# Designing an antibody Fv against acyl carrier protein

The target was acyl carrier protein from Candidatus Binatus sp.

Target sequence: MTNEAILEKVRSIVAEVSEVEVARVTLESSPTNLEEWDSLAQVNIVLSLEQEFGHQFSPEQIERMVSVEKILEVLTERPA

Starting Fv, with its heavy (H:) and light (L:) chains each numbered sequentially: VH: EVQLQQSGAELVKPGASVKISCKASGYTFTSYNMNWVKQSRGKSLEWIGYINPANGNTNYNQRFKGKATLTVDKSSSTAYIQLNSLTSEDSAVYYCARVLEEFNFALAYWGQGTSVTVSS VL: DIVMTQTTSSLSASLGDRVTISCRASQDIYGDLNWYQQKPDGTVKLLLYYGDELFSGVPSRFSGSGSGTDYSLTISNLEPEDIATYYCQQSFMLPRTFGGGTKLEIK

The two are predicted to dock like this:
Amino acid sequence: MTNEAILEKVRSIVAEVSEVEVARVTLESSPTNLEEWDSLAQVNIVLSLEQEFGHQFSPEQIERMVSVEKILEVLTERPA
Amino acid sequence: EVQLQQSGAELVKPGASVKISCKASGYTFTSYNMNWVKQSRGKSLEWIGYINPANGNTNYNQRFKGKATLTVDKSSSTAYIQLNSLTSEDSAVYYCARVLEEFNFALAYWGQGTSVTVSS
Amino acid sequence: DIVMTQTTSSLSASLGDRVTISCRASQDIYGDLNWYQQKPDGTVKLLLYYGDELFSGVPSRFSGSGSGTDYSLTISNLEPEDIATYYCQQSFMLPRTFGGGTKLEIK
């Protein structure tokens, strides 16, 4: 799966959970610049990502998921 | 050499349960999610859900919650689907299918299908 | 749920023909579309993934195209073994969803 497709999945999940138009969600989007991305939305975004990708994230990975760009980095890092 | 071998056809009565097996070989069973797909006679394919064999985590199509239960036995490299409270609408062919890669969800390898017939 | 529509439920063609099968998604799926072949005996095989990527062992006469909501599968130089039903399927969102299928018959 290309980075473009992964990005679009992440943008879609963030938009759906935060209840905003997908056009408002960019690489830079984060809880600090998208007010709808509150602490409840953050929890639900992580859960939705785990379901979409069929993968359980570690606490360290979850702590890194602080923006769309950082979520993409977690999803594209190679396994050992 | 990836192979998925499903258990044989089932003829069952309404209200019963059935458990279909899918034995995997030719790859590391715990490295790839296993999916299940239903096909009713004359109808399209319906995605039932996946199970992650490494940890048992599942995701179900809402249409099959309460109907289907996905499990695995890691020691035998076998995935299972259990169908409960069977009705004639559950009569179908059920397939297991493995994803192509961890994050490529194309269903690359399919079992031969298991026919379930619910006699009314 | 993303609805996948194959408006042509069946078609007939002659050996050697070029056939195009269409698939439409109810929303943008960003190329995350797969094509499957189901033989009359029930055997299902992956043909293409990610819109246009050929799965291992699939003949090059199969090809895919499209973007956004509109996708197609093209089979060139039809052979007798191509008698089958063809399904599109999106894997962009959960639940994964299939089109209604297009049955190909050879005259």

Every structure and binding effect described here was computed from a predicted model of the complex, not measured.

Mutant 1. The replacements H:Thr58→Ser and L:Phe92→Val together were predicted to bind far more weakly than the starting design, which remained the running best. H:Thr58, in CDR-H2, had only grazed target Gln51. L:Phe92, in CDR-L3, had lain against the target's helical residues Glu8, Lys9 and Ser12, with a backbone hydrogen bond to Lys9. The mutant had no reliable pose from which to read new contacts. A short, branched valine probably could not cover the same stretch of helix, although the two replacements were not tested apart.

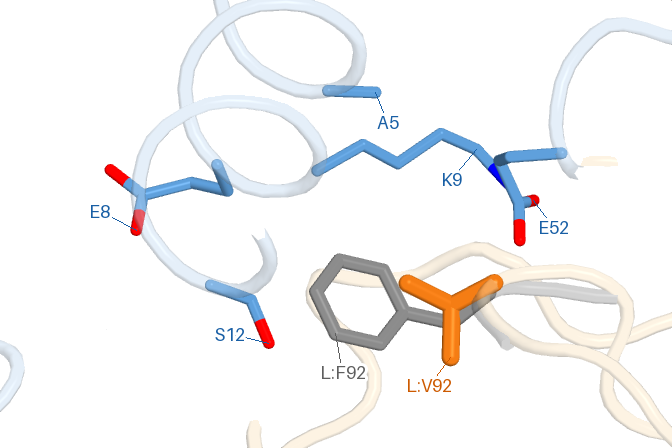
L:Phe92→Val, overlaid on the earlier design's pose near target Glu8, Lys9 and Ser12, with the old side chain gray, the new one orange and target residues blue. In every panel, a dashed line is a polar contact in that particular model; some don't hold up in repeat predictions, and the text doesn't count them.

Mutant 2. H:Phe103→Tyr was strongly disfavored by the calculation and was dropped. This CDR-H3 phenylalanine had packed against target Phe53 and His55, where a helix gives way to a loop, and with tyrosine the complex could not be modelled with confidence. Tyrosine differs only by a hydroxyl at the tip of the ring. The site may therefore have lacked either room for that group or a partner to repay the cost of taking it out of water.

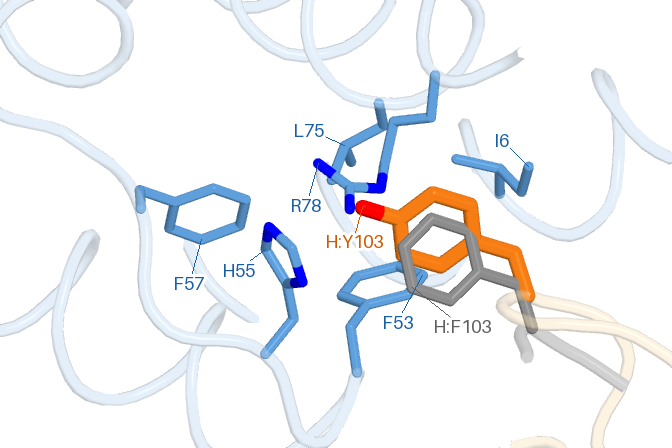
H:Phe103→Tyr among target Ile6, Phe53, His55 and Leu75.

Mutant 3. L:Tyr30→Arg gave a much poorer predicted binder, so the starting design stood. The CDR-L1 tyrosine had rested on target Glu8, while the arginine mutant found no dependable placement. An arginine beside a glutamate might suggest a salt bridge, but glutamate also has methylene groups on which a ring can lie. That flat packing surface was probably worth more here than an opposite charge on a flexible chain.

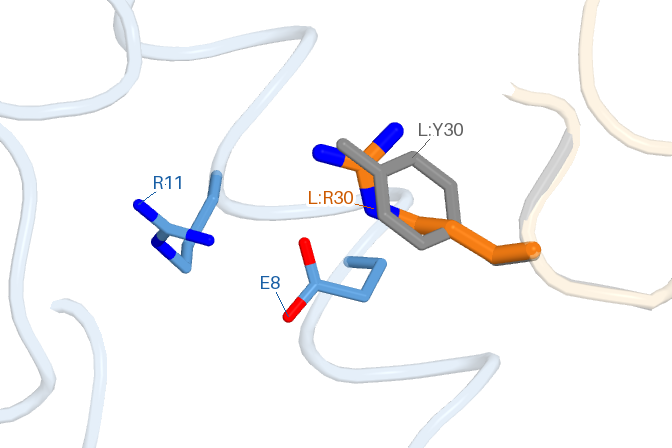
L:Tyr30→Arg, overlaid on the earlier design's pose beside target Glu8 and Arg11.

Mutant 4. Combining H:Glu102→Pro with L:Met93→Phe was predicted to be severely damaging, and neither was kept. H:Glu102 had hydrogen-bonded to target His55, and L:Met93 had brushed target Ser12, Glu16 and Glu52. No trustworthy pose emerged afterwards. Proline could not make that side-chain bond and might have bent CDR-H3, while a rigid phenyl ring might have crowded CDR-L3. Either could have been responsible.

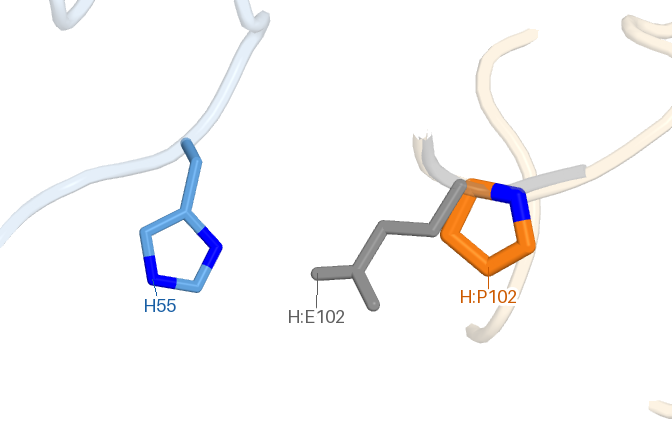
H:Glu102→Pro, overlaid on the earlier design's pose next to target His55.

Mutant 5. With L:Ser91→Pro, the Fv was predicted to bind much more weakly, and the running best did not change. The serine had made a backbone hydrogen bond to target Lys9, whereas the mutant's contacts were too uncertain to describe. A backbone bond depends on the shape of the loop, and proline, which restricts backbone angles, plausibly distorted this part of CDR-L3.

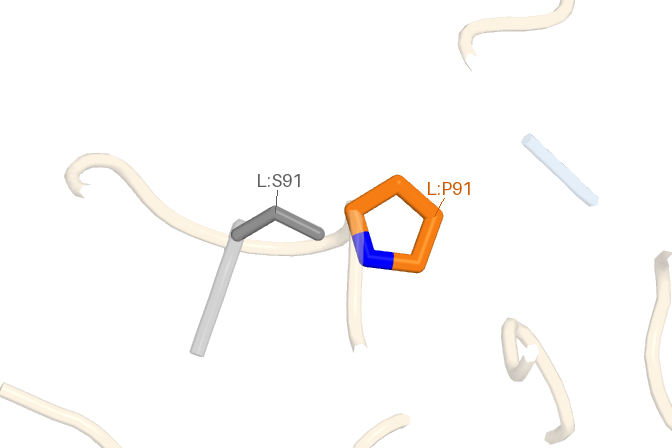
L:Ser91→Pro, with no target residue near enough to be drawn.

Mutant 6. The calculation heavily disfavored H:Phe103→Ala, and it was discarded. The ring that had packed on target Phe53 and His55 was cut back to a methyl group, and a credible pose was lost. Alanine presumably left a hydrophobic patch unfilled. Taken with the tyrosine result, this suggested a need for a sizeable side chain without a polar tip.

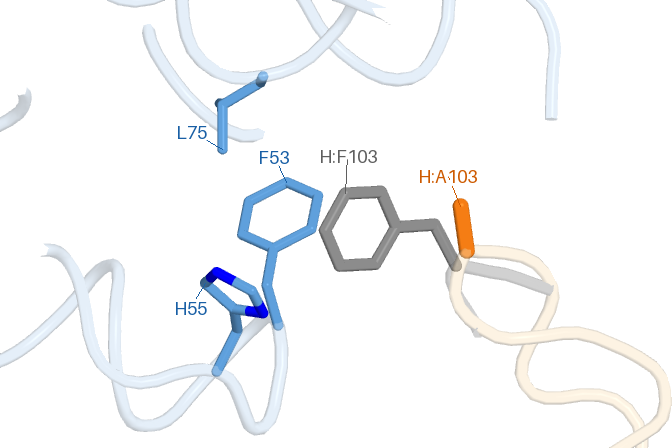
H:Phe103→Ala, overlaid on the earlier design's pose by target Phe53, His55 and Leu75.

Mutant 7. H:Glu102→Ile with H:Phe103→Leu produced a far poorer predicted binder, again leaving the starting design in place. These neighbors had supplied a hydrogen bond to target His55 and packing on target Phe53 and His55, and the model could not settle on an arrangement for the mutant. Isoleucine removed a polar group and leucine changed the shape of the hydrophobic contact. Because both happened at once, the result did not show that either residue was unsuitable by itself.

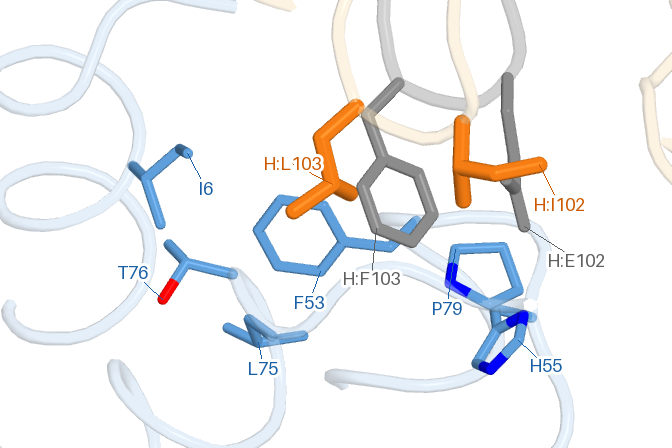
H:Glu102→Ile and H:Phe103→Leu near target Ile6, Phe53, His55, Leu75 and Thr76.

Mutant 8. L:Tyr30→Phe was predicted to bind more tightly and became the running best. The phenylalanine packed on target Glu8 just as the tyrosine had, so the contacts alone did not explain the gain. One possible reading was that the ring did the useful work, while the hydroxyl carried a desolvation cost. That agreed with the earlier result for arginine, which offered polarity without a ring.

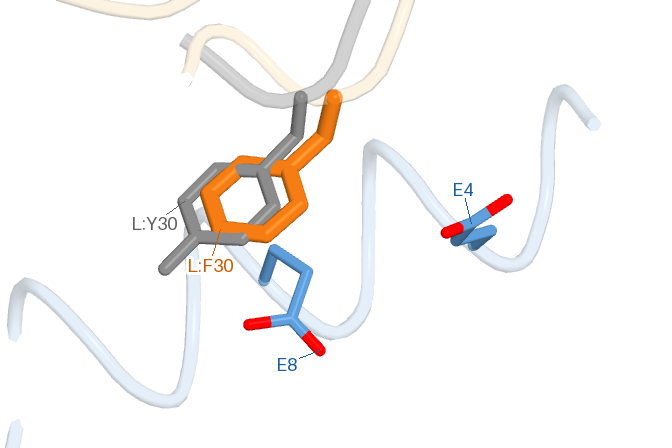
L:Tyr30→Phe beside target Glu4 and Glu8.

Mutant 9. The pair L:Phe30→His and L:Glu53→Phe was predicted to be very damaging relative to mutant 8, which remained the running best. L:Phe30 had lain on target Glu8, whereas L:Glu53, in CDR-L2, had no consistent contact with the target. The mutant could not be placed reliably. Histidine's smaller, more polar ring may have packed less well, but an indirect effect of the new phenylalanine could not be excluded.

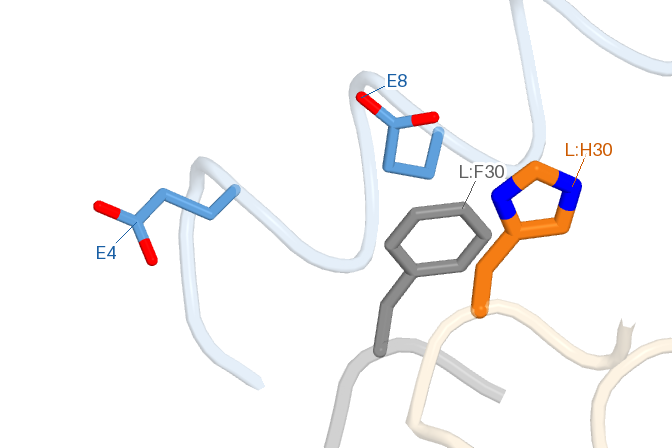
L:Phe30→His beside target Glu4 and Glu8.

Mutant 10. L:Phe92→Arg was strongly disfavored by the calculation and was set aside. In the running best, this phenylalanine packed on target Glu8 and Lys9 and bonded to Lys9 through its backbone. With arginine there was no convincing pose. The replacement removed a broad nonpolar face and probably brought positive charge close to target Lys9 and the binder's own L:Arg96. Like the valine in mutant 1, it pointed to a need for the ring, this time without a second replacement clouding the result.

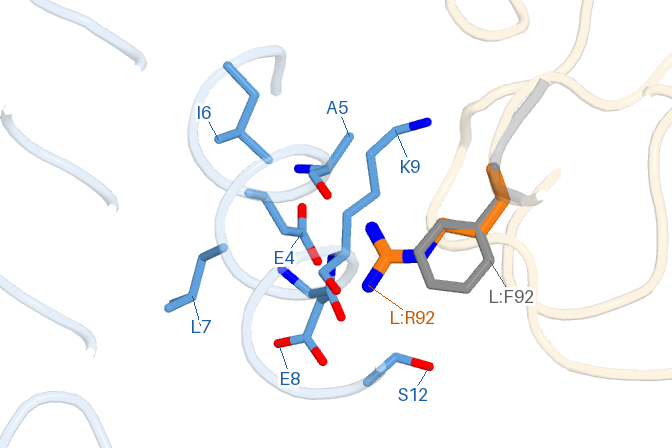
L:Phe92→Arg, overlaid on the earlier design's pose near target Ala5, Glu8, Lys9 and Ser12.

Mutant 11. Together, H:Glu102→Arg and L:Tyr50→Ser were predicted to be advantageous, and both entered the running best. The glutamate had bonded to target His55, but the arginine instead hydrogen-bonded to the backbone of target Glu77 and packed on Pro79, near the C-terminus. In CDR-L2, the tyrosine had packed on target Met1 and Thr2, while the serine only skimmed Met1. Elsewhere, H:Phe105 gained packing on target Met1, and H:Asn59 and L:Leu94 lost theirs on target Gln51. Arginine's length and hydrogen-bond donors, which proline and isoleucine lacked, plausibly suited the exposed backbone of this acidic target. The serine may also have helped by making room, so neither could be credited alone.

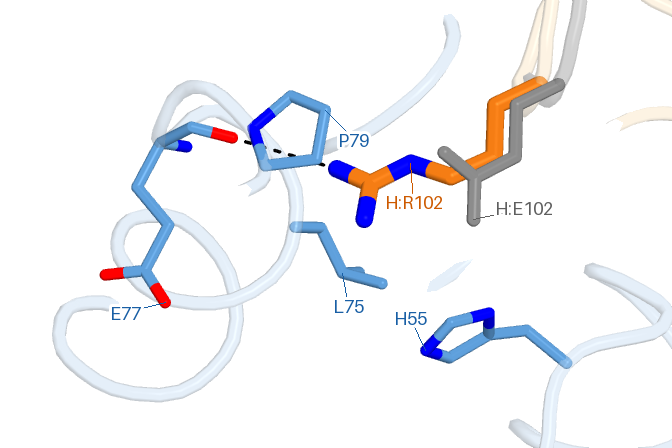
H:Glu102→Arg with target His55, Leu75, Glu77 and Pro79.

Mutant 12. H:Asn33→Leu made a better predicted binder and was carried forward. This CDR-H1 asparagine had hydrogen-bonded to the backbone of target Gly54, and leucine packed against that residue instead. L:Leu94 regained its packing on target Gln51, while H:Arg102 lost its bond to target Glu77. Glycine leaves its backbone uncovered, so a nonpolar side chain can approach closely. That fit apparently outweighed the lost hydrogen bonds, which would have had to compete with water.

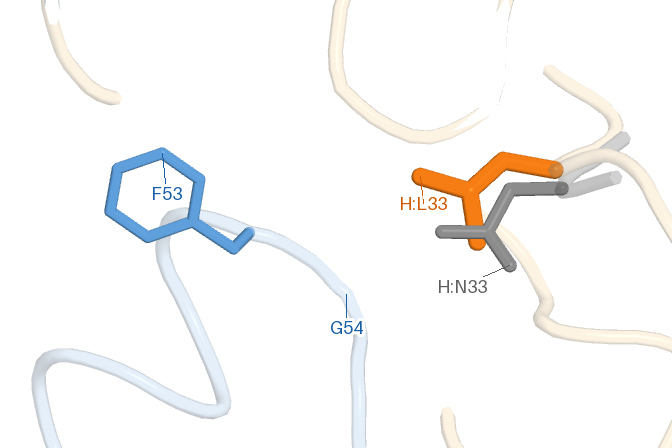
H:Asn33→Leu next to target Phe53 and Gly54.

Mutant 13. The calculation favored H:Phe103→Leu combined with L:Ser91→Thr, and this mutant became the running best. The phenylalanine had packed on target Phe53, His55 and Leu75. Leucine kept Phe53 but exchanged the others for Ile6 and Thr76, while the threonine preserved the backbone bond to target Lys9. Leucine may have fitted between the target's helices while retaining the nonpolar bulk that alanine lacked. The same leucine had appeared in the disfavored mutant 7, beside H:Ile102 rather than H:Arg102, so its surroundings probably mattered. The threonine's share of the gain remained unknown.

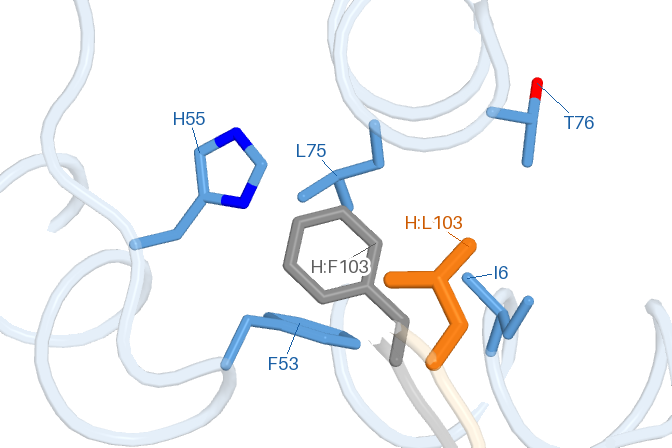
H:Phe103→Leu among target Ile6, Phe53, His55, Leu75 and Thr76.

Mutant 14. An Fv carrying H:Phe105→Asp and L:Phe30→Asn was predicted to bind far more weakly than mutant 13, and neither replacement was retained. The two rings had packed on target Phe53 and Glu8, respectively, and without them no well-defined complex was predicted. Aspartate put a charge where an aromatic neighbor had been, and asparagine offered little packing surface. Both were plausible causes, but their effects could not be separated.

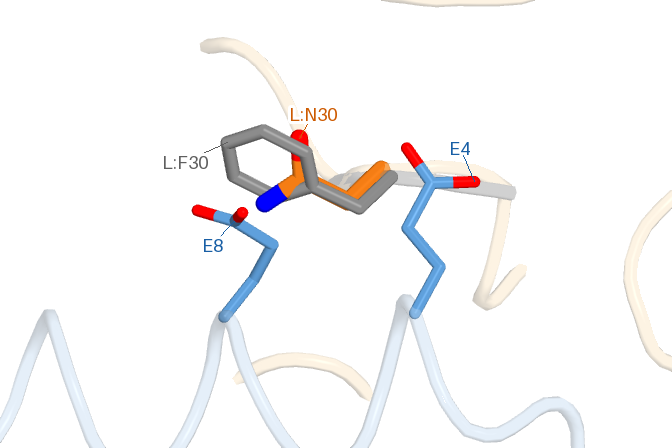
L:Phe30→Asn, overlaid on the earlier design's pose beside target Glu4 and Glu8.

Mutant 15. H:Asn52→Ser was a poorer predicted binder, so mutant 13 stayed the running best. The CDR-H2 asparagine had hydrogen-bonded to the backbone of target Gly54, which the serine scarcely reached. Serine can form hydrogen bonds too, but was probably too short here. Unlike the leucine at H:33, it offered no packing in return for the lost bond.

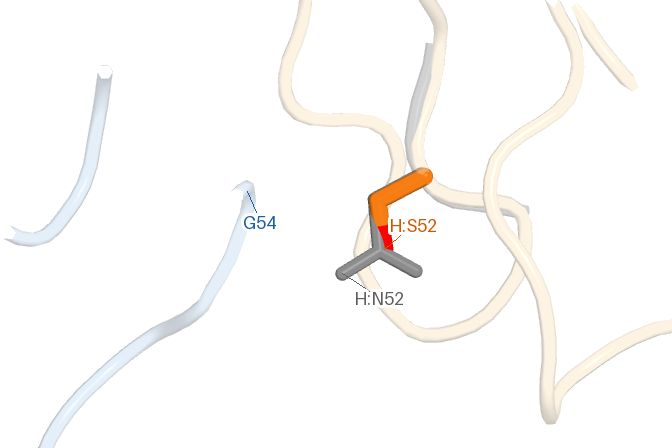
H:Asn52→Ser near target Gly54.

Mutant 16. H:Asn55→Ala was predicted to be tolerated, with essentially no change, and did not displace the running best. The asparagine's hydrogen bond to target Gln56 gave way to a glancing contact. Meanwhile, nearby H:Asn57 gained a bond to the backbone of target Gly54 and packing on Gln56, which may have compensated.

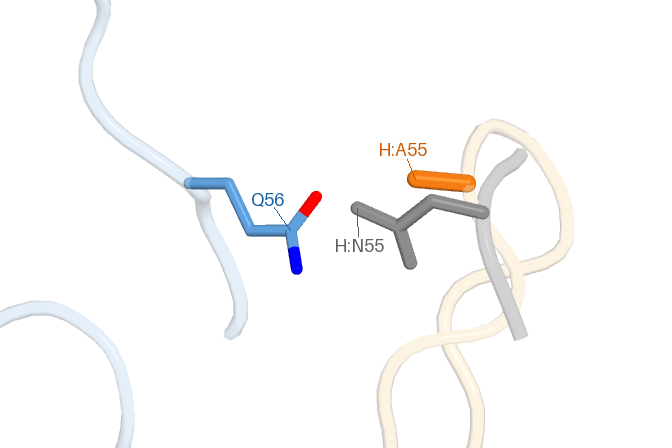
H:Asn55→Ala near target Gln56.

The best design overall was mutant 13, which carried H:Asn33→Leu, H:Glu102→Arg, H:Phe103→Leu, L:Tyr30→Phe, L:Tyr50→Ser and L:Ser91→Thr. It was a far better predicted binder than the starting Fv, and its interface was modelled with confidence.

Final sequence: VH: EVQLQQSGAELVKPGASVKISCKASGYTFTSYLMNWVKQSRGKSLEWIGYINPANGNTNYNQRFKGKATLTVDKSSSTAYIQLNSLTSEDSAVYYCARVLERLNFALAYWGQGTSVTVSS VL: DIVMTQTTSSLSASLGDRVTISCRASQDIFGDLNWYQQKPDGTVKLLLYSGDELFSGVPSRFSGSGSGTDYSLTISNLEPEDIATYYCQQTFMLPRTFGGGTKLEIK

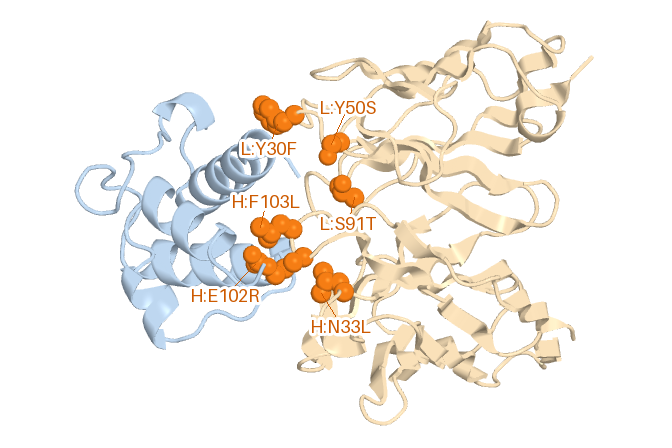
The final complex, with the target pale blue, the binder pale orange and the side chains that differ from the start as orange spheres.

Against this target, the predictions favored nonpolar side chains at several sites: phenylalanines at L:30 and L:92 on the helix bearing target Glu8 and Lys9, and leucine at H:33 on target Gly54. The best design also covered target Phe53 with H:Phe105 and H:Leu103, the latter reaching target Ile6 and Thr76 as well.

The favored polar groups were those able to reach their partners. H:Asn52 bonded to the backbone of target Gly54, and H:Arg102, in the final model, to that of target Leu75 and Glu77. H:Asn55 was dispensable. Salt bridges from L:Asp32 to target Lys9 and L:Arg96 to target Glu52 were retained, as were hydrogen bonds from H:Tyr50 and H:Asn59 to target Gln51, though none was tested by replacement.

The predictions argued against arginine at L:30 or L:92, tyrosine or alanine at H:103, proline at L:91 and serine at H:52. Less certainly, since they were seen only in pairs, they also disfavored small polar residues at L:30, aspartate at H:105, valine at L:92, and proline or isoleucine at H:102.